Substitutions in a minibinder against a DUF2794 domain-containing protein

The binder covers a surface of the target, a DUF2794 domain-containing protein from Alphaproteobacteria, where a helix lies beside a β-strand and a neighbouring loop. Aliphatic and aromatic side chains share this surface with serines and charged groups. All structures and effects reported here come from a structure prediction model, and real binding may differ.

Target sequence: MLAQGESENVSQRAPQRGGATVFSRAELSKIFSIYGQFVAAGEWRDYAIDHLRDAAVFSVFRRASEMPLYRIEKRPKLAARQGAWVVVSMSGAILKRGHDLAQVLRVFDRKRLRLAD

Starting binder sequence: SIEEEFEELYKKALEVVKKGKKRGKTKKEILDYKEIKDVILEHGLPLSERTKRFVKSFFLPAIEELEQ

Predicted structure:
């Protein structure tokens, strides 16, 4: 199962040298779950995914031709510090940062579930 | 649902990547496969740089999942 994991996996996965940072299938599934709810609510209409050397970025848009409303960023080099996950607003402000994607995505809970609040 | 559409696209990307790996194709060659074009056409989307970028966004994770 973990051929690369002959050396126990106590640490987080590091990005490949010279390669791109990518979202995993599980990470994308979580992001698309939130995205789909906001699309159904009429809040978001488009997205973009960029796999860059030091980051993977999921951008959400109200309309495809506009600036992104939010960016969900994976930055593995920050995993041992403040955490690999960041949500950034259109203004560039960091809305939430952390080590766990699901926790960081909860920043959208209030925006998504005003009915529940 | 959008999550279901994501899963279907991801499965198609995995199939293309598996075929390429069986044929000894490199990561670059897999990403240049005409099957990317065919996946775009099956979705009924016009070919554009934005559309190609969106479809390609699932091929990189699929390659990483099958990493060898």

The 68-residue binder meets the target with its first and fourth helices. Binder I2, E3, F6, E7 and Y10, on helix 1, lie along the target helix from R25 to V39. On helix 4, binder R50, F54 and S57 follow the target strand from D46 to I49, while F58, L60, P61 and E64 together cover target F32, L28, H51 and V22. Each trial modifies the best design so far, called the incumbent, and is compared with it.

Trial 1. If P61Q is made, the incumbent is predicted to remain by far the better binder. Binder P61 rests against target L28 and H51, between the helix and the strand. With glutamine there, the model cannot place the binder reliably, which suggests that a longer, polar side chain fits this junction poorly.

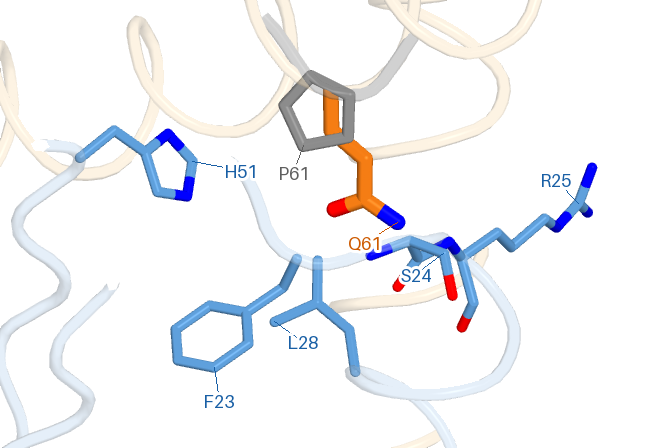
P61Q laid onto the earlier design's pose, with the old side chain in gray, the new one in orange and target F23, S24, R25, L28 and H51 in blue. Throughout, dashed lines are the polar contacts of just the one model drawn; the text counts only contacts that most of the models share.

Trial 2. The S57Y variant looks like a much worse binder than the incumbent in the prediction. The small binder S57 lies against target I49 on the strand, and the variant has no dependable binding position. A tyrosine ring is probably too bulky where helix 4 passes close to the strand.

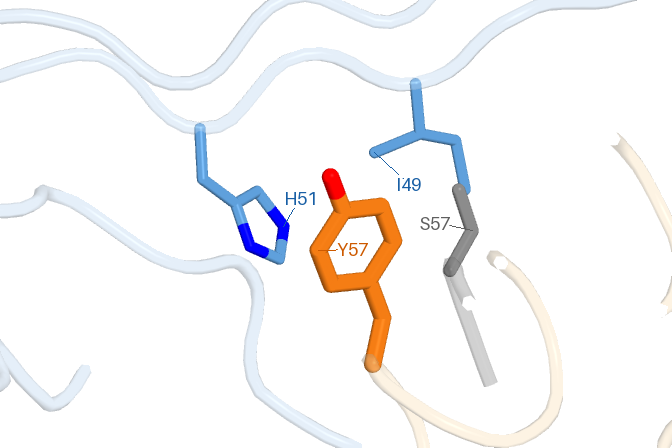
S57Y beside target I49 and H51.

Trial 3. The P61Q/L66Y variant shows far poorer predicted binding. Binder L66, near the end of helix 4, has no consistent contact with the target, and the variant's placement is again uncertain. P61Q alone suffices for a loss of this size, and L66Y does not rescue it.

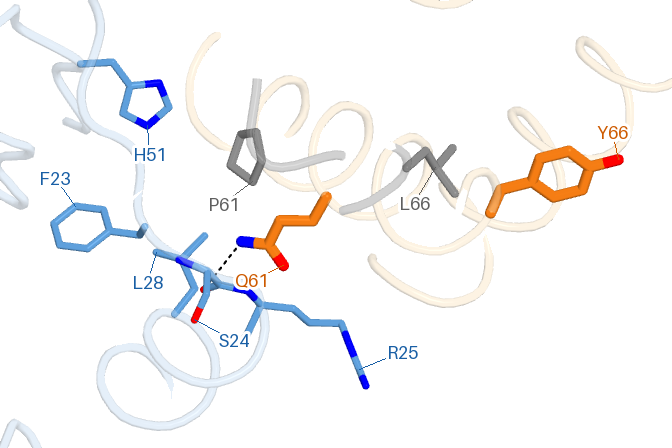
P61Q/L66Y, with target F23, S24, R25, L28 and H51.

Trial 4. In terms of modelled binding, the R53Y/E67T variant is impaired. Neither of these helix 4 residues touches the target steadily in the incumbent, and the variant yields no trustworthy complex, so the contacts do not explain the result. Removing a positive charge near target D50 may contribute, but neither substitution is tested alone.

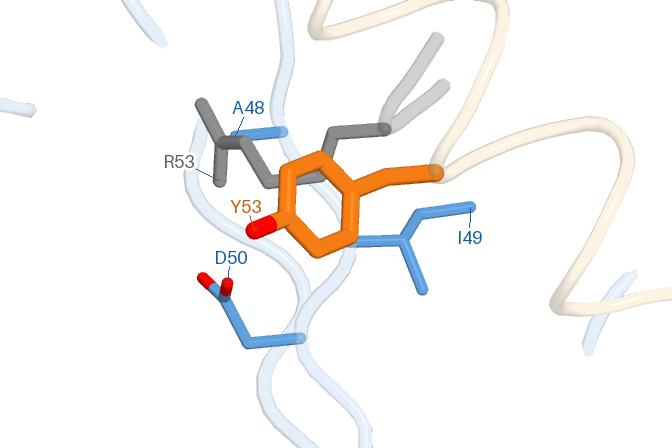
R53Y near target A48, I49 and D50.

Trial 5. According to the model, I2E likely diminishes binding greatly. Binder I2, at the start of helix 1, sits on a nonpolar patch formed by target F32, Y35, G36 and V39. Glutamate would bring a charge onto this patch with no partner to offset the loss of water, a plausible reason why the variant has no well-defined docking position.

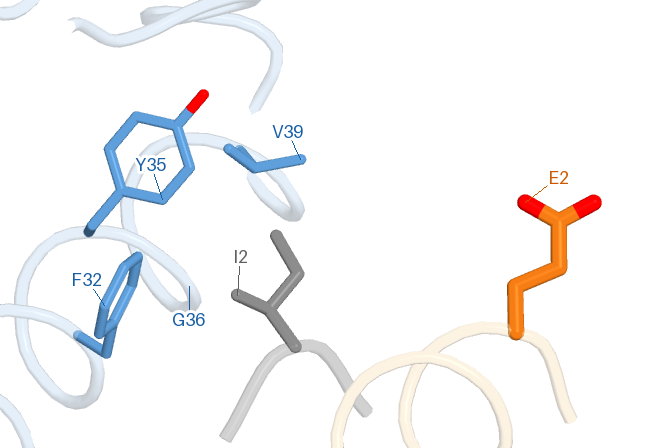
I2E laid onto the earlier design's pose, with target F32, Y35, G36 and V39.

Trial 6. Where F54R is made, the binder's predicted affinity climbs sharply. Binder F54 lies against target Y47 and A48. Arginine keeps the packing with Y47, hydrogen bonds to both its backbone and its side chain, and forms a salt bridge with target D46. This part of the strand appears to favor a long, positive side chain that can satisfy polar groups which phenylalanine cannot. Elsewhere, binder F58 gains contact with target L28, and the hydrogen bond from binder E3 moves from target S29 to S33. F54R is carried forward in the new incumbent.

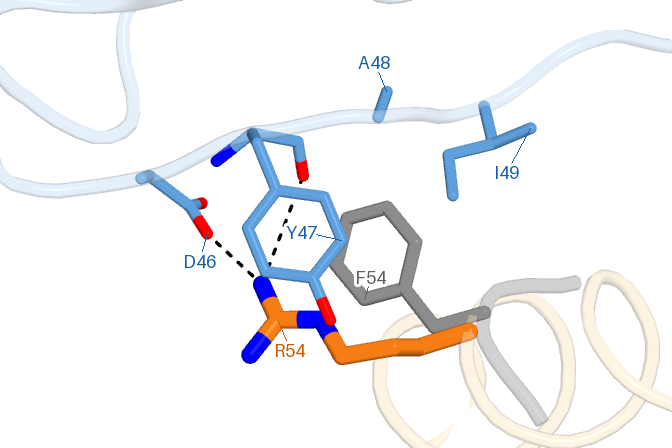
F54R against target D46, Y47, A48 and I49.

Trial 7. If P61K is introduced, the incumbent is expected to stay well ahead as a binder. Binder P61 is now surrounded by target V22, F23, L28 and H51, and the lysine variant cannot be positioned with confidence. Both length and charge probably count against lysine in this largely nonpolar recess.

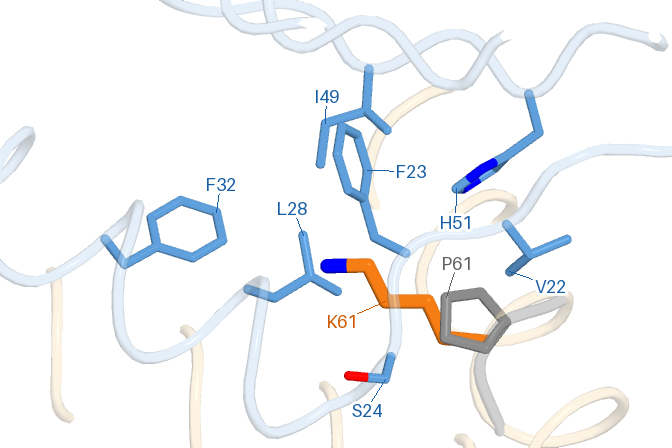
P61K laid onto the earlier design's pose, among target residues including V22, F23, L28 and H51.

Trial 8. The F6I variant looks, as modelled, like a far weaker binder than the incumbent. Binder F6 spans L28, S29 and F32 on the target helix, and no reliable complex emerges with isoleucine. Since both side chains are hydrophobic, the reach and flat face of the ring seem to be what this site needs.

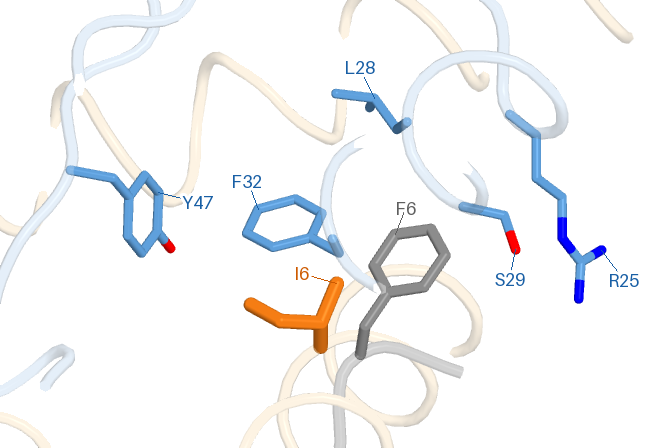
F6I with target R25, L28, S29, F32 and Y47.

Trial 9. The E3L/F58Y variant shows poorer computed binding. On helix 1, leucine gives up the hydrogen bond from binder E3 to target S33 and lies against target S29, which also gains a hydrogen bond from binder E7. On helix 4, Y58 stays on target F32 and hydrogen bonds to target Y47, but loses contact with target L28. The new bonds apparently do not repay the losses, although this trial cannot divide the cost between the substitutions.

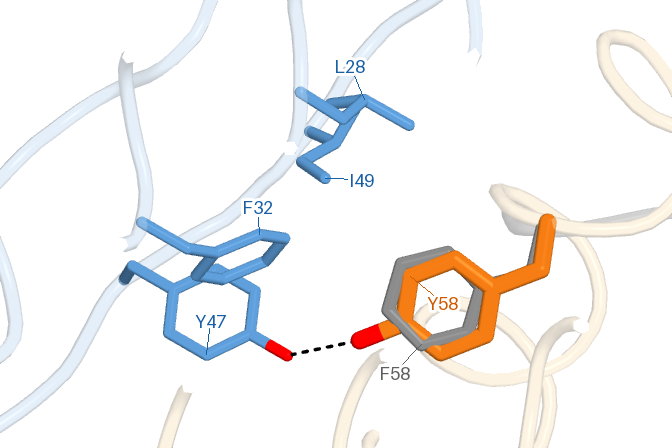
F58Y among target L28, F32, Y47 and I49.

Trial 10. As far as predicted binding goes, the R50H variant is essentially unchanged. Binder R50, on helix 4, forms a salt bridge with target D46, which histidine only grazes. That bridge seems dispensable in this design, perhaps because binder R54 also pairs with D46. The incumbent keeps R50.

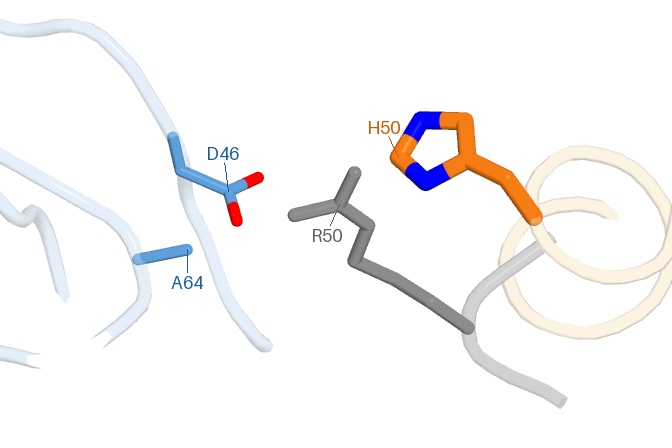
R50H near target D46 and A64.

Trial 11. The model indicates that P61L likely weakens binding severely. Where proline nestles among target V22, F23, L28 and H51, leucine makes only glancing contact with target F23, R25 and L28. Binder E3 loses its hydrogen bond to target S33, and binder F6 and F58 lose contact with target S29 and L28, respectively. Meanwhile, binder R50 gains contacts with target A48, F61 and the backbone of A64. The pattern suggests that even a nonpolar side chain, if too large, shifts the binder away from the target helix.

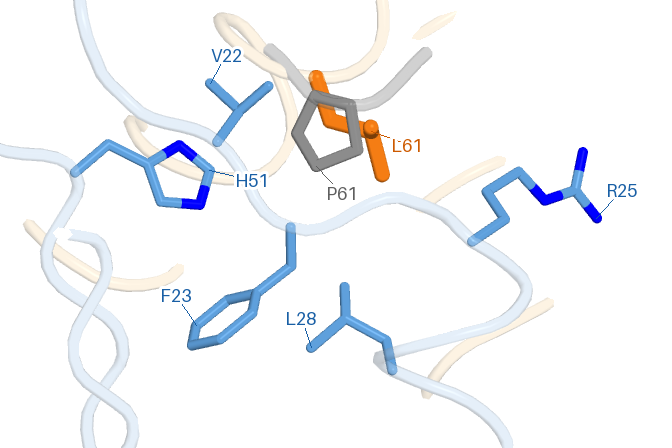
P61L with target V22, F23, R25, L28 and H51.

Trial 12. With P61A/E64K in place, the binder's computed affinity rises. Binder A61 touches S24 in the target loop in place of the proline's former partners. Binder K64 keeps the contact that glutamate makes with target V22 and adds S24, despite lying near the like charge of target K74. Binder R50 gains packing with target A48 and F61 and a hydrogen bond to the backbone of target A64, though the same gains accompany the loss in trial 11. A small residue at binder position 61 may let helix 4 settle against the loop, but neither substitution can be credited separately. Both are carried forward with F54R.

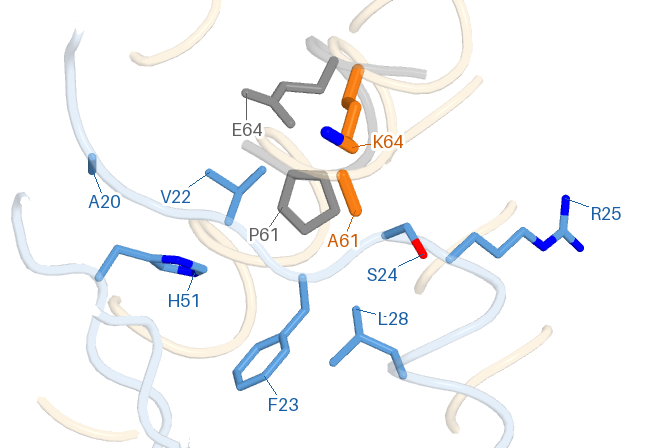
P61A/E64K beside target residues including V22, S24, L28 and H51.

Trial 13. If S57D/E65F goes ahead, the incumbent is predicted to be much the stronger binder. In the incumbent, binder S57 touches target I49 and binder E65 forms a salt bridge with target R25. The variant has no dependable placement. Aspartate would put a charge against a hydrophobic side chain and near target D50, while phenylalanine cannot keep the salt bridge, so either substitution could be responsible.

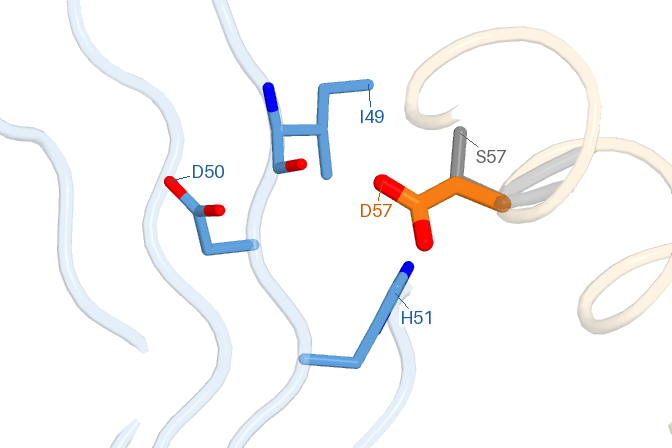
S57D laid onto the earlier design's pose, with target I49, D50 and H51.

Trial 14. The F58Y variant looks like a worse binder than the incumbent in the model. This time the ring at binder position 58 keeps both target L28 and F32 and again adds a hydrogen bond to target Y47, while binder I2 gains contact with target F32. The contacts alone do not account for the decline. One possibility is that burying the hydroxyl costs more than its hydrogen bond returns, which would also fit trial 9.

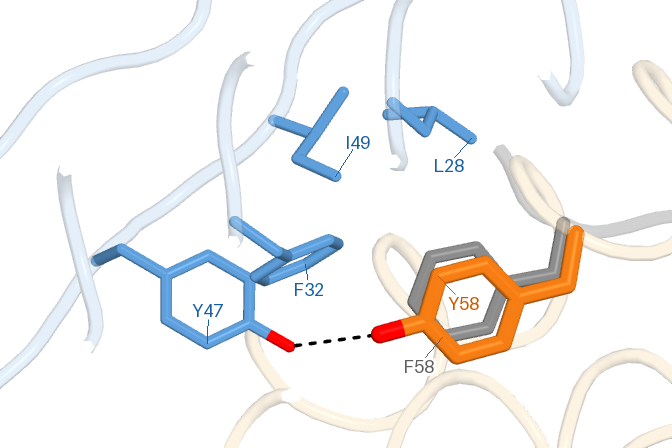
F58Y with target L28, F32, Y47 and I49.

Trial 15. The R50P/R54E variant shows much poorer predicted binding. Proline loses all the steady contacts of binder R50, and E54, although still packed against and hydrogen bonded to target Y47, cannot pair with target D46. Binder K64 also loses target S24. Replacing both salt bridges to D46 with a nearby negative charge is a likely cause, and proline may also disturb helix 4.

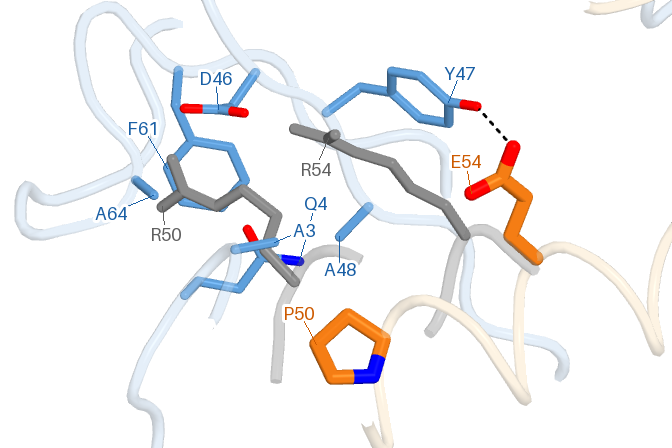
R50P/R54E with target residues including D46, Y47, A48, F61 and A64.

Trial 16. In its expected binding, the R50K/R54A variant is impaired. Binder K50 retains the salt bridge to target D46 and the packing with Y47 and A48, but no longer reaches target F61 or A64. Binder A54 touches target Y47 without the arginine's polar bonds, and binder K64 again loses target S24. The loss is milder than in trial 15, consistent with some benefit from keeping a positive partner for D46.

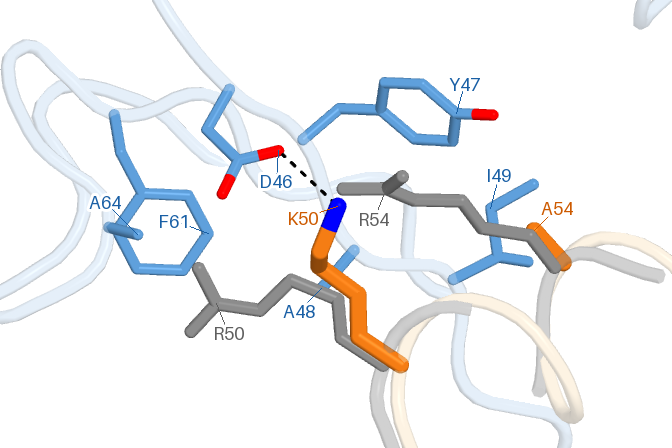
R50K/R54A with target D46, Y47, A48, I49, F61 and A64.

Trial 17. From what the model says, A61Q likely reduces binding greatly. Binder A61 fits against target S24, and glutamine leaves the binder without a reliable position. Glutamine thus fares badly whether it replaces proline or alanine, which supports the inference that space here is limited.

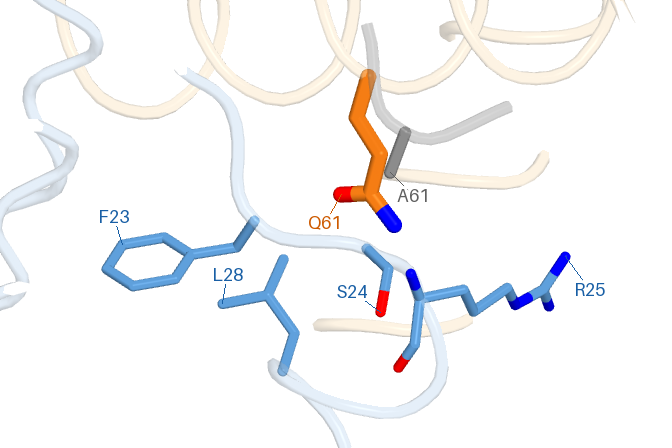
A61Q beside target F23, S24, R25 and L28.

Trial 18. Where F59L/A61E is made, predicted affinity falls steeply. Binder F59 has no persistent target contact, A61 lies on target S24, and the variant's binding position is unresolved. Glutamate is the likelier cause, given the other large residues tried at binder position 61, but an effect of F59L on the binder's own fold cannot be excluded.

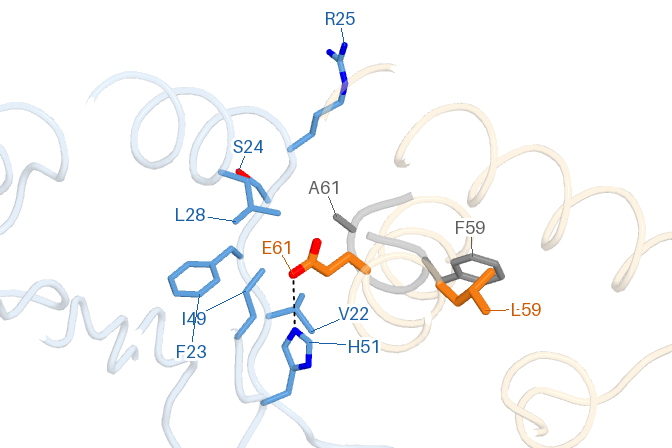
F59L/A61E with target residues including V22, F23, S24, L28 and H51.

Trial 19. If Y10Q is made, the incumbent is expected to be the better binder by a wide margin. Binder Y10, on helix 1, lies against target R25, and the glutamine variant cannot be docked convincingly. An aromatic ring offers arginine a broad surface and a possible cation–π interaction, which glutamine probably cannot replace.

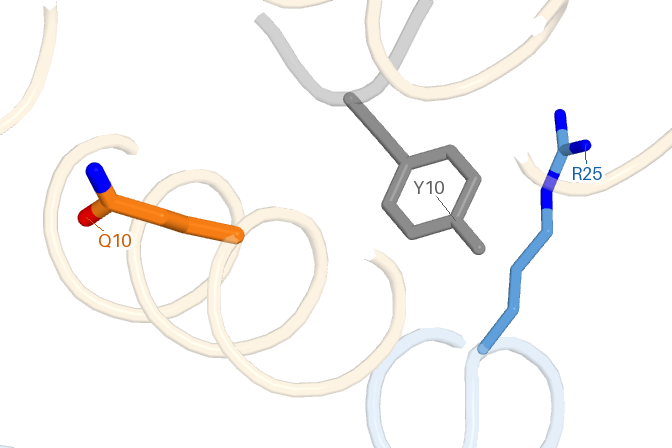
Y10Q laid onto the earlier design's pose, beside target R25.

The best design overall is the F54R/P61A/E64K variant from trial 12. It has a confidently modelled interface and is predicted to bind far better than the starting design.

Final binder sequence: SIEEEFEELYKKALEVVKKGKKRGKTKKEILDYKEIKDVILEHGLPLSERTKRRVKSFFLAAIKELEQ

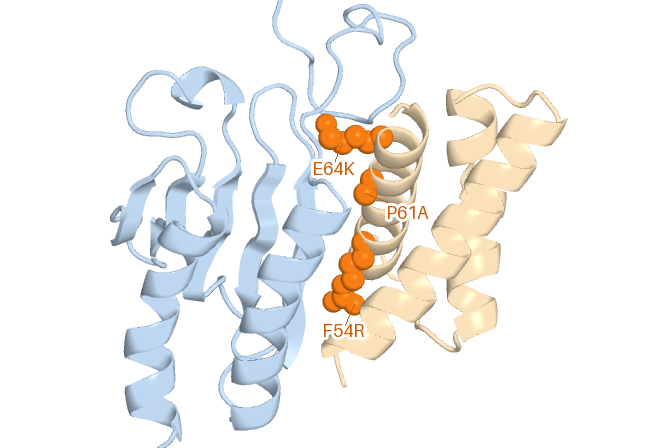
The whole final complex, with the target in pale blue, the binder in pale orange and the side chains that differ from the start as orange spheres.

Along the target helix, the predictions favor nonpolar side chains of particular shapes: isoleucine at binder position 2 for target Y35, G36 and V39, and phenylalanine at binder positions 6 and 58 for target L28 and F32. Target R25 is best served by an aromatic ring at binder position 10, accompanied in the best design by salt bridges from binder E7 and E65. The changes to avoid on this side are an acid at binder position 2, a smaller branched residue at 6, glutamine at 10 and an added hydroxyl at 58.

Along the strand, the predictions favor positive charge. Arginine at binder position 54, engaging target D46 and Y47, is the only gain traced to a single substitution. In the best design, binder R50 also pairs with target D46 and binder R53 with target D50, although histidine is tolerated at position 50 in an earlier incumbent. Where helix 4 passes target I49 and the loop, compact side chains are favored: serine at binder position 57, and alanine or proline at 61. Every larger residue tried at 61, whether polar, charged or hydrophobic, comes with a large loss of predicted binding.